# Single-residue swaps in a minibinder against a thioredoxin-dependent peroxiredoxin

Target sequence: MNNLKEFLNEEYYDKYKGKNLVVYIYPKDNTSGCTIEADGFSEVYDEFQKLNTEVVGISKDSEKTHENFRKKQGLKQELISDPERIFLNNFGCVYKGKMYGKEVTKTERSTFVFDKDMNLVKEFRKVKPDENPQEVLDFVRENLND

Starting binder sequence: SEEELMEESHRESNANFVLAILTILDMRRSGGEERARLRGLLDVYLARAFQAFARRMARKRRRQ

The two are predicted to dock like this:
């Protein structure tokens, strides 16, 4: 029976244990849905902090684009740049579509919740940007409040 | 069993990606030798996460 602790060195595990982590995946900075979602997580960011929970957003946008987006919207959460889609692919958030016969790569809007031991405890898939921040907060409050 | 190996690969991949995320956040608050040390850890976590991901995808294809 293996747990997350077996994959960490003891020093690093001790540094980060005791915090839940919410990772939300979104398609692109500065678009309508992604702005609504980011603003929503920022509006309840302090509530997440009261629940010992960190929130980060991830998209393929550059670090500079994220910095500008964070400043423009006054976002409280950190944004992580994933231009090669390393994180997006691992979480299964990348899919293919077509436009005029050309293949295009798309991002499935999703949110993942990890507990204090870094176990994945909840996946939200194909989320609605205006509803997801509150549904995630409700989940953490109900299941990870200690 | 194949199910247990798949679950372990999934947990390993997730754990190393979570560690990578947290390391990135720490690097944003660090400089000098500490930032360099954290970059070394980030590279390790990403390499482990990628290897676990690749093993998971190879097993998934065999089961299809």
């Amino acid at each position: 029976m293996n747990n997350l602790k077996e994959f960490l060195n003891e020093e690093y595990y001790d540094k980060y244990k005791g915090k839940n982590l919410v990772v939300y995946i979104y398609p692109k900075d500065n678009t309508s849905g992604c702005t609504i979602e980011a603003d929503g997580f920022s509006e309840v960011y302090d509530e997440f902090q009261k629940l010992n929970t960190e929130v980060v957003g991830i998209s393929k946008d550059s670090e500079k684009t994220h910095e500008n987006f964070r400043k423009k919207q006054g976002l409280k959460q950190e944004l992580i740049s994933d231009p090669e889609r390393i994180f997006l692919n691992n979480f299964g958030c990348v899919y293919k579509g077509k436009m005029y016969g050309k293949e295009v790569t798309k991002t499935e809007r999703s949110t993942f919740v990890f507990d204090k031991d870094m176990n994945l405890v909840k996946e939200f898939r194909k989320v609605k940007p205006d509803e997801n921040p509150q549904e995630v907060l409700d989940f953490v409050r109900e299941n990870l409040n200690d | 069993s194949e199910e247990e190996l798949m679950e372990e690969s999934h947990r390993e991949s997730n754990a190393n990606f979570v560690l990578a995320i947290l390391t990135i956040l720490d690097m944003r608050r660090s400089g000098g030798e500490e930032r360099a040390r954290l970059r070394g850890l980030l590279d390790v976590y990403l390499a482990r996460a990628f290897q676990a991901f690749a093993r998971r995808m190879a097993r998934k294809r065999r089961r299809q």

The target is a thioredoxin-dependent peroxiredoxin from Bacillota. The site is a hydrophobic surface formed by target strand residues, including Leu21, Val56, Ile80 and Phe114, and bordered by helices that carry Tyr12, Tyr16, Phe87 and Asn90. Target Lys15 and Glu78 add charge.

The 64-residue binder starts with helix 1 laid along this surface, while helix 2 makes sparser contacts. All structures and binding outcomes described here are computed rather than measured.

## 1. Arg28→Phe

The predicted effect of Arg28→Phe in binder helix 1 is affinity-neutral. Arginine forms a salt bridge with target Glu78 and a hydrogen bond to the backbone of target Leu79. Phenylalanine only rests against Glu78, while binder Ile21 gains contact with target Phe91. The added packing may offset the lost polar bonds. The swap is not kept.

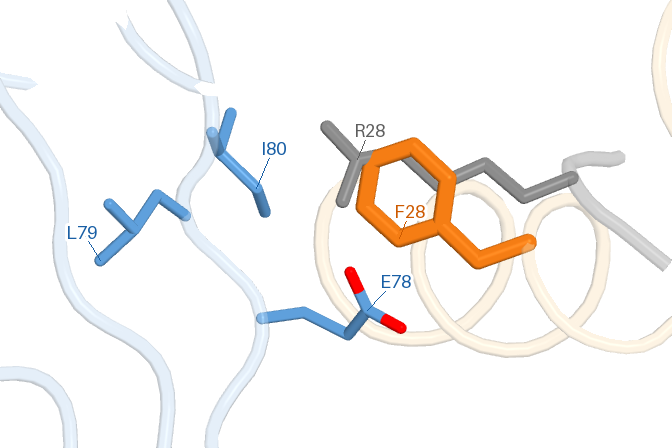
Arg28→Phe beside target Glu78, Leu79 and Ile80, with the old side chain gray, the new one orange and target residues blue. In every panel, a dashed line is a polar contact in that particular model; some don't hold up in repeat predictions, and the text doesn't count them.

## 2. Leu19→Glu

In the model, Leu19→Glu appears to compromise binding, and leucine stays. This helix 1 residue sits among target Leu8, Tyr12 and Met118. The variant cannot be placed reliably, so its contacts are unknown, but a likely cost is moving a carboxylate out of water into largely nonpolar surroundings.

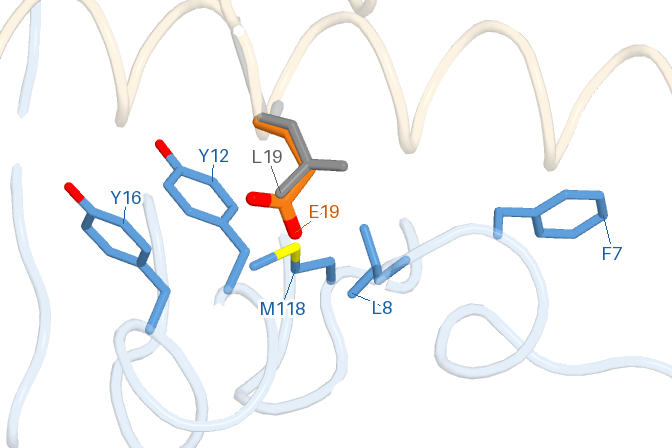
Leu19→Glu, overlaid on the earlier design's pose, with target Leu8, Tyr12 and Met118.

## 3. Phe17→Tyr

Phe17→Tyr in helix 1 is expected to leave binding about as it is. Phenylalanine touches target Ile86, Phe87 and Asn90. Tyrosine loses Ile86 but adds a hydrogen bond to Asn90, while binder Arg56 loses its bond to that residue's backbone. Gains and losses may cancel, and phenylalanine stays.

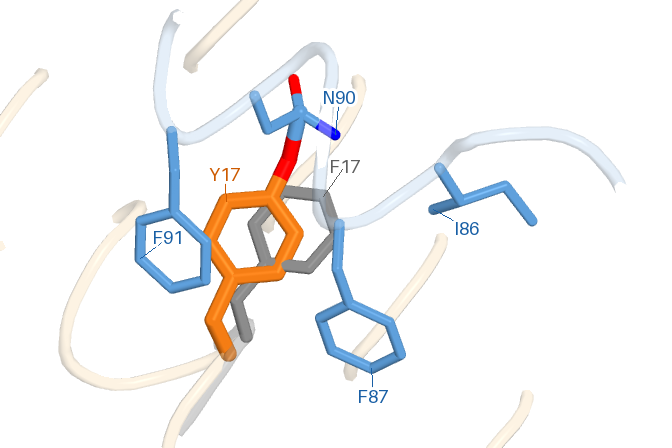
Phe17→Tyr with target Ile86, Phe87, Asn90 and Phe91.

## 4. Leu19→Phe

Predicted affinity after Leu19→Phe stands about level with that of the best design so far, which is unchanged. The ring keeps contact with target Tyr12 and trades target Leu8 and Met118 for Tyr13. Taken with the glutamate result, this suggests that nonpolar character matters more here than exact shape.

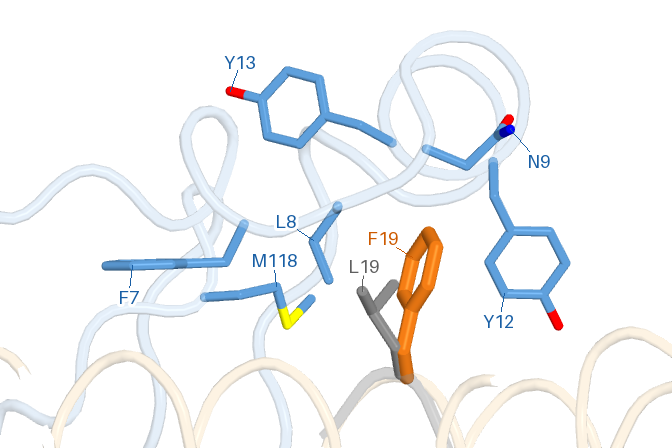
Leu19→Phe with target Leu8, Tyr12, Tyr13 and Met118.

## 5. Thr23→Leu

Thr23→Leu in helix 1 is computed to be affinity-neutral and is not kept. Threonine hydrogen-bonds to target Tyr12 through both backbone and side chain, whereas leucine finds no lasting partner. Binder Tyr45 also loses contact with Tyr12, but binder Arg37 gains a hydrogen bond to it, which may compensate.

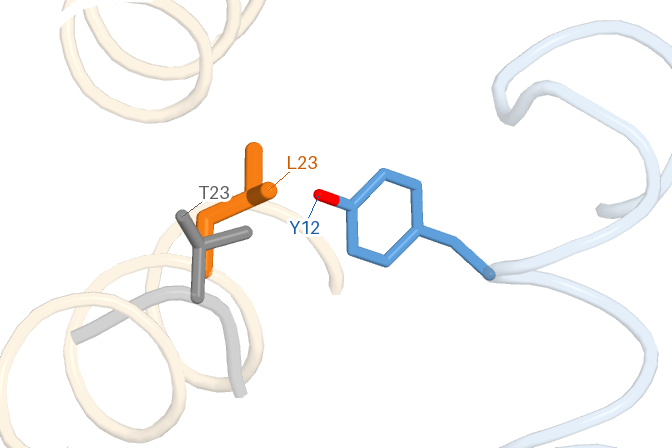
Thr23→Leu beside target Tyr12.

## 6. Glu12→Asp

In the prediction, Glu12→Asp appears to be neutral, and glutamate stays. This helix 1 side chain leans on target Phe7. Aspartate, shorter by a methylene group, keeps the charge but loses the contact, which suggests that the contact contributes little.

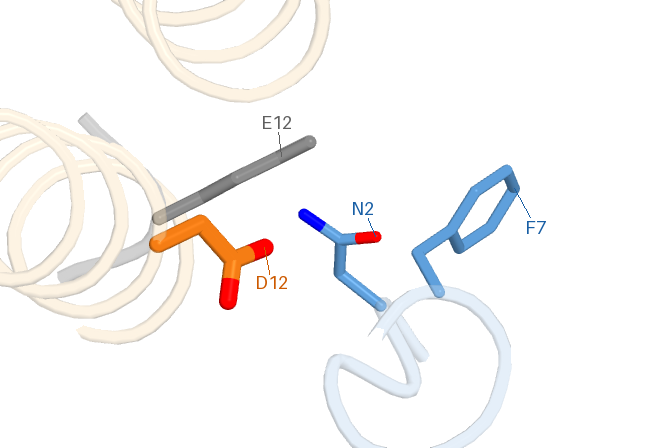
Glu12→Asp with target Asn2 and Phe7.

## 7. Asp26→Phe

Asp26→Phe in helix 1 is expected to weaken binding and is dropped. Aspartate forms a salt bridge with target Lys15 and both touches and hydrogen-bonds to target Tyr16. The variant has no dependable modelled placement, but a phenyl ring can supply neither the charge nor the hydrogen bond, which plausibly explains the decline.

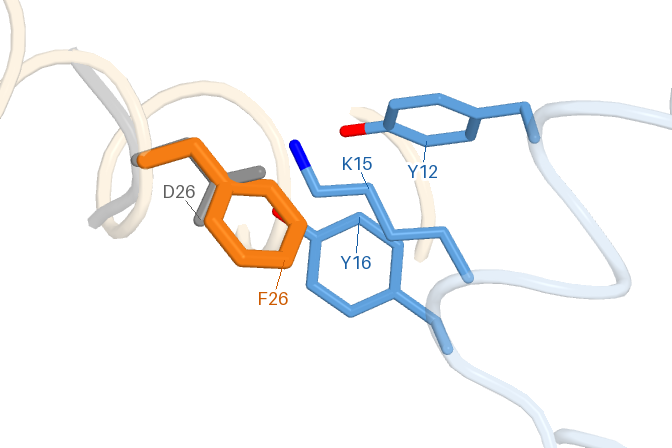
Asp26→Phe, overlaid on the earlier design's pose, with target Tyr12, Lys15 and Tyr16.

## 8. Ile21→Leu

Modelled affinity after Ile21→Leu stands below that of the best design so far, so isoleucine stays. It projects from helix 1 toward target Ile58, Ile80 and Phe87. How the variant sits on the target is uncertain. Because leucine has the same size and similar hydrophobicity, the result suggests a pocket sensitive to where the side chain branches.

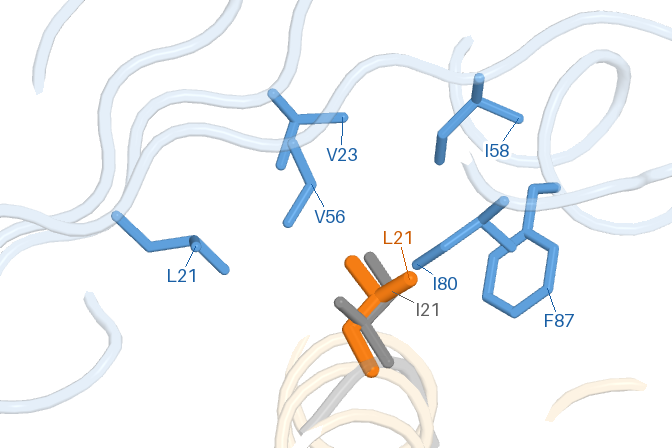
Ile21→Leu with target Leu21, Val56, Ile58, Ile80 and Phe87.

## 9. Glu12→Met

The predicted effect of Glu12→Met is affinity-neutral, and the swap is not kept. Methionine lies against target Phe7, as glutamate does. Neither shortening the side chain nor removing its charge makes much difference, so this position seems permissive.

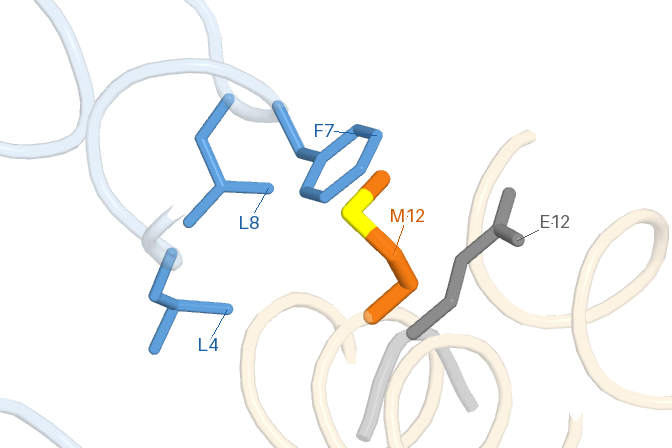
Glu12→Met with target Leu4, Phe7 and Leu8.

## 10. Leu22→Phe

In the model, Leu22→Phe in helix 1 appears to boost binding, and it is carried forward. Leucine touches only target Tyr16. Phenylalanine keeps that contact and the backbone hydrogen bond to it, and extends to target Lys19, Leu21 and Glu54.

Nearby, binder Ile21 shifts from target Ile58 to target Leu21, and binder Thr23 loses its hydrogen bonds to target Tyr12. The broad ring probably covers enough additional surface to outweigh these losses.

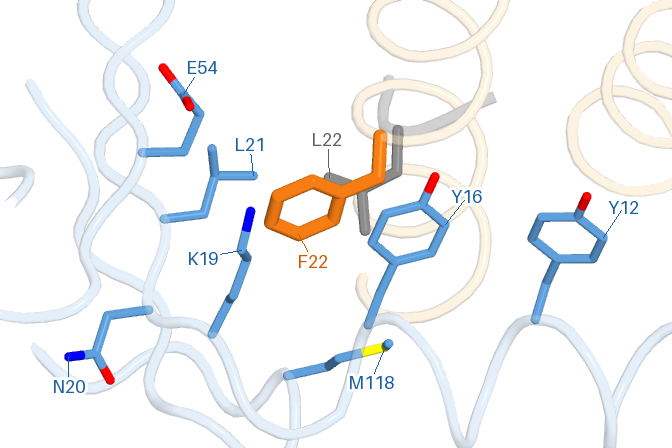
Leu22→Phe with target Tyr16, Lys19, Leu21 and Glu54.

## 11. Leu25→Tyr

Leu25→Tyr in helix 1 is expected to weaken binding greatly and is dropped. In the best design so far, leucine fits against target Glu54, Val56 and Glu78. Tyrosine still touches the glutamates and hydrogen-bonds to Glu54, but loses Val56. The long ring may be unable to settle onto that hydrophobic strand residue, and a hydrogen bond that competes with water would be poor compensation.

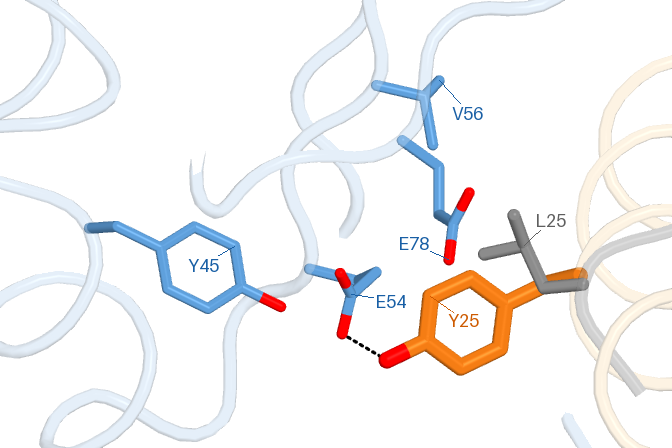
Leu25→Tyr with target Tyr45, Glu54, Val56 and Glu78.

## 12. Phe53→His

Predicted affinity after Phe53→His stands above that of the best design so far, and the swap is kept alongside binder Phe22. From helix 2, phenylalanine lies against target Asn89 and Asn90. Histidine touches only Asn90 but also hydrogen-bonds to it, so a polar ring may suit these amide side chains better. Binder Arg48 gains contact with target Phe7, which could contribute too.

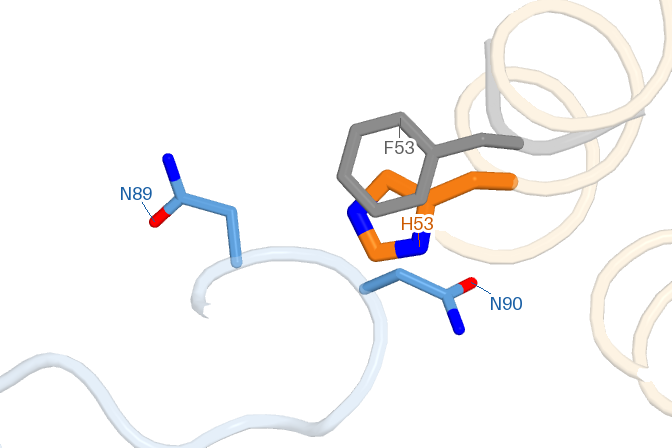
Phe53→His with target Asn89 and Asn90.

## 13. Arg48→Met

Arg48→Met in helix 2 is computed to be affinity-reducing and is dropped. The side chain's contact moves from target Phe7 to target Leu4, and binder His53 loses both its hydrogen bond and its packing with target Asn90. The cost may therefore arise further along the helix, through a shift in how it sits.

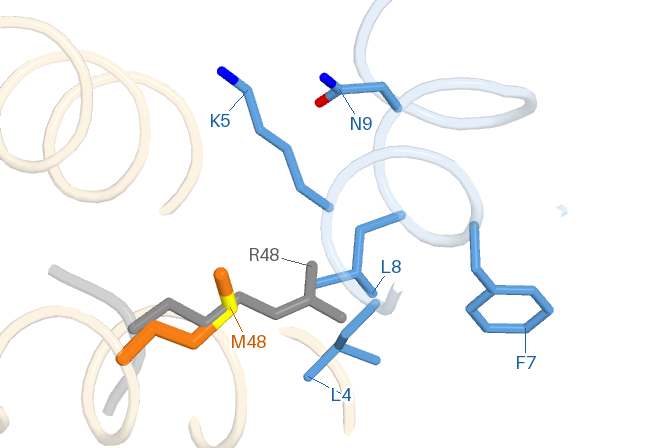
Arg48→Met with target Leu4, Phe7 and Leu8.

## 14. Ala49→Gly

In the prediction, Ala49→Gly appears to boost binding, and it joins binder Phe22 and His53. Neither residue at this helix 2 position makes a persistent contact with the target, and binder Arg48 loses its contact with target Phe7. The contacts do not explain the gain, and glycine usually makes a helix less stable.

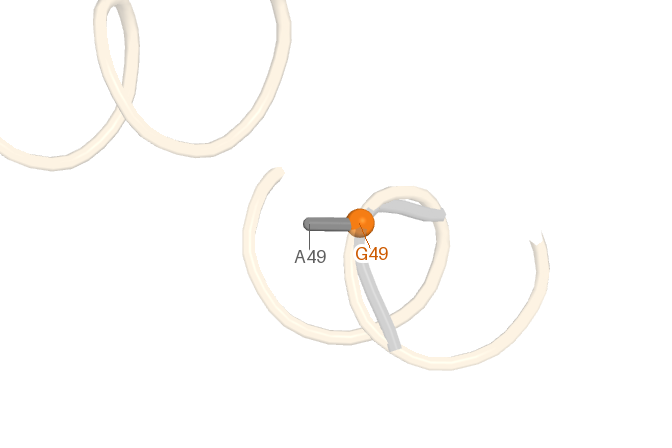
Ala49→Gly, with no target residue close enough to be drawn.

## 15. Glu8→Ala

Glu8→Ala in helix 1 is expected to leave binding much the same and is not kept. Glutamate hydrogen-bonds to target Asn2 in the starting design, but has no regular partner on the target in the best design so far. Alanine has none either, so there is apparently little to lose.

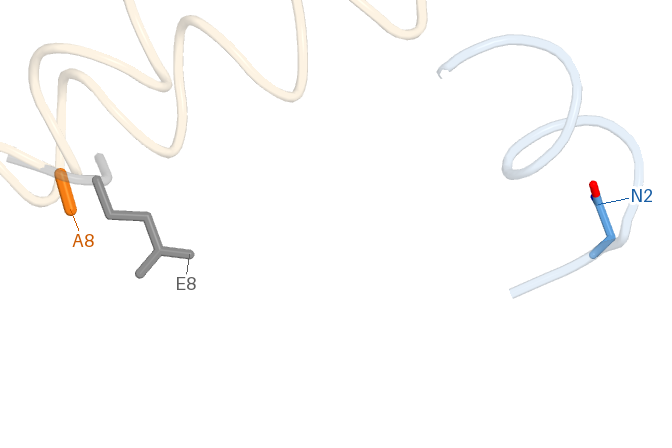
Glu8→Ala near target Asn2.

## 16. Phe50→Gln

Computed affinity after Phe50→Gln stands roughly level with that of the best design so far, and phenylalanine stays. The ring, in helix 2, does not consistently reach the target, whereas glutamine touches target Ile86. A polar side chain meeting a nonpolar one probably adds little.

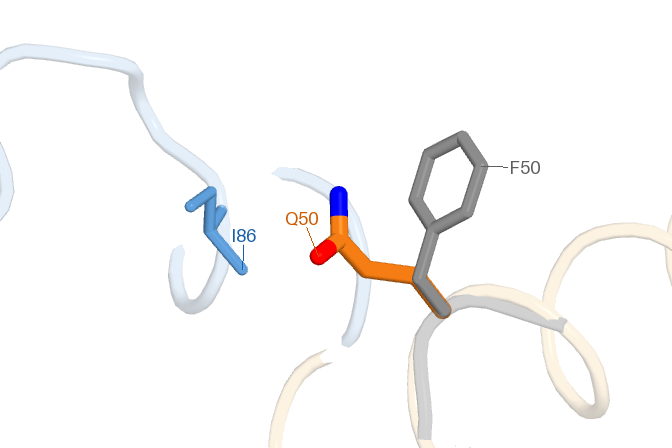
Phe50→Gln beside target Ile86.

## 17. Val18→Met

The predicted effect of Val18→Met in helix 1 is affinity-reducing, so valine stays. Both side chains meet target Leu21, Phe114 and Met118. With methionine, however, binder Arg11 loses a hydrogen bond to target Asn119 and binder Asp26 loses its packing against target Tyr16, although binder Glu12 gains contact with target Phe7. The longer side chain may overfill the space and nudge the helix.

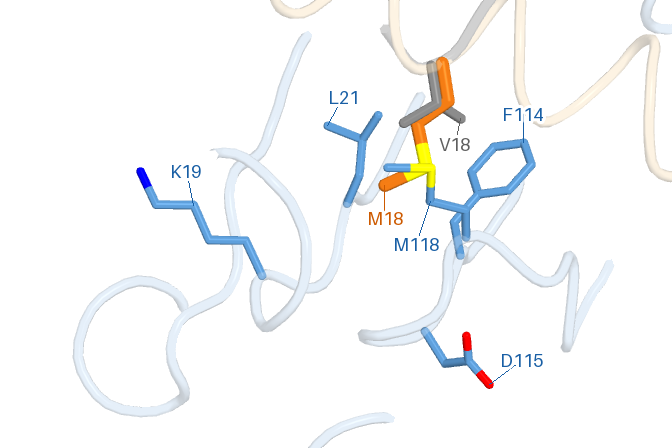
Val18→Met with target Leu21, Phe114 and Met118.

## 18. Ala15→Arg

In the model, Ala15→Arg in helix 1 appears to be neutral, and it is not kept. Arginine retains alanine's contact with target Met118 and also reaches target Tyr13. Losses elsewhere may cancel this gain: binder Arg11 and His53 no longer hydrogen-bond to target Asn119 and Asn90, respectively, and binder Leu19 parts from target Tyr16.

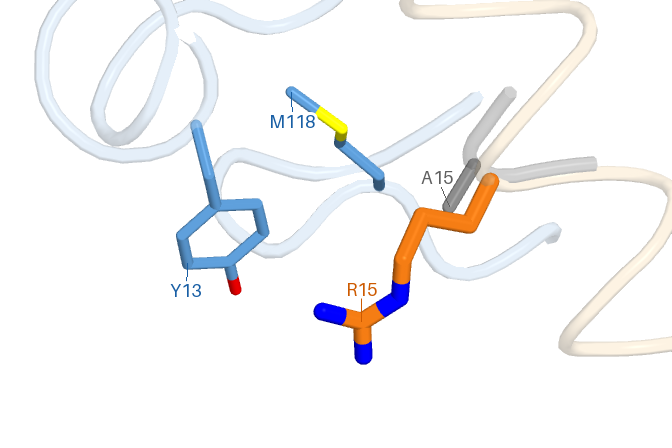
Ala15→Arg with target Tyr13 and Met118.

## 19. Ala20→Gly

Ala20→Gly in helix 1 is expected to leave binding about as it is, and alanine stays. Its methyl group touches target Phe87, and glycine gives up that contact. The loss may matter little because binder Phe17 and Ile21 also cover this ring.

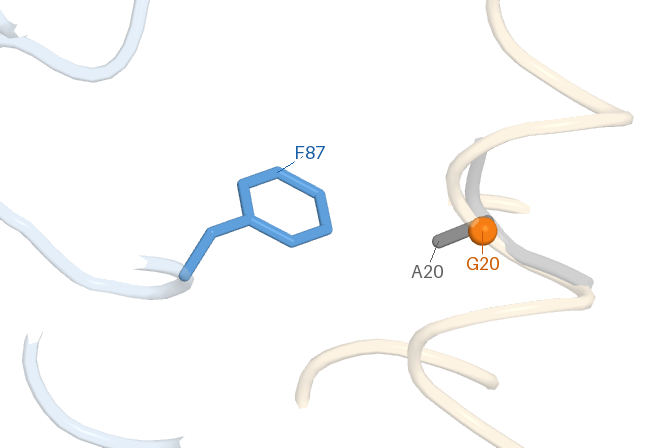
Ala20→Gly beside target Phe87.

## The best design

The best design overall carries Leu22→Phe, Ala49→Gly and Phe53→His, and is predicted to bind far better than the starting design. Its interface is modelled with confidence.

Final binder sequence: SEEELMEESHRESNANFVLAIFTILDMRRSGGEERARLRGLLDVYLARGFQAHARRMARKRRRQ

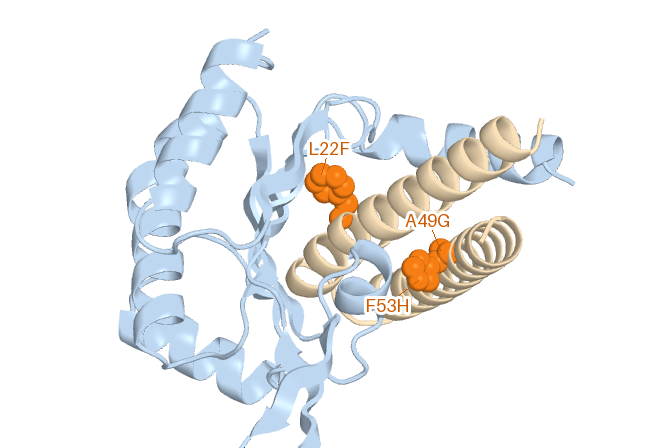
The whole final complex, with the target pale blue, the binder pale orange and the side chains that differ from the start as orange spheres.

## What the target wants from a binder

The predictions favor a helix whose hydrophobic face closely matches the target's strands and neighboring Phe87. Binder Val18, Ile21 and Leu25 appear to need compact, branched aliphatic side chains. Methionine at 18 and leucine at 21 lower predicted affinity, and tyrosine at 25 lowers it sharply. Added bulk is favored at binder position 22, where phenylalanine spans target Tyr16, Lys19, Leu21 and Glu54. Binder position 19 accepts leucine or phenylalanine but not glutamate, and position 17 accepts phenylalanine or tyrosine.

Around this face, the predictions favor polar residues matched to polar partners: binder Asp26 with target Lys15 and Tyr16, and binder His53 with target Asn90. Phenylalanine fares worse at both positions. In helix 2, arginine is preferred to methionine at 48, perhaps indirectly, and glycine to alanine at 49, for no evident reason.

The swaps tried at binder positions 8, 12, 15, 20, 23, 28 and 50 change predicted binding little, even where a hydrogen bond or salt bridge is lost. On these predictions, the changes to avoid are a negative charge at binder position 19, loss of the polar pairing at 26, and oversized or differently branched side chains at 18, 21 and 25.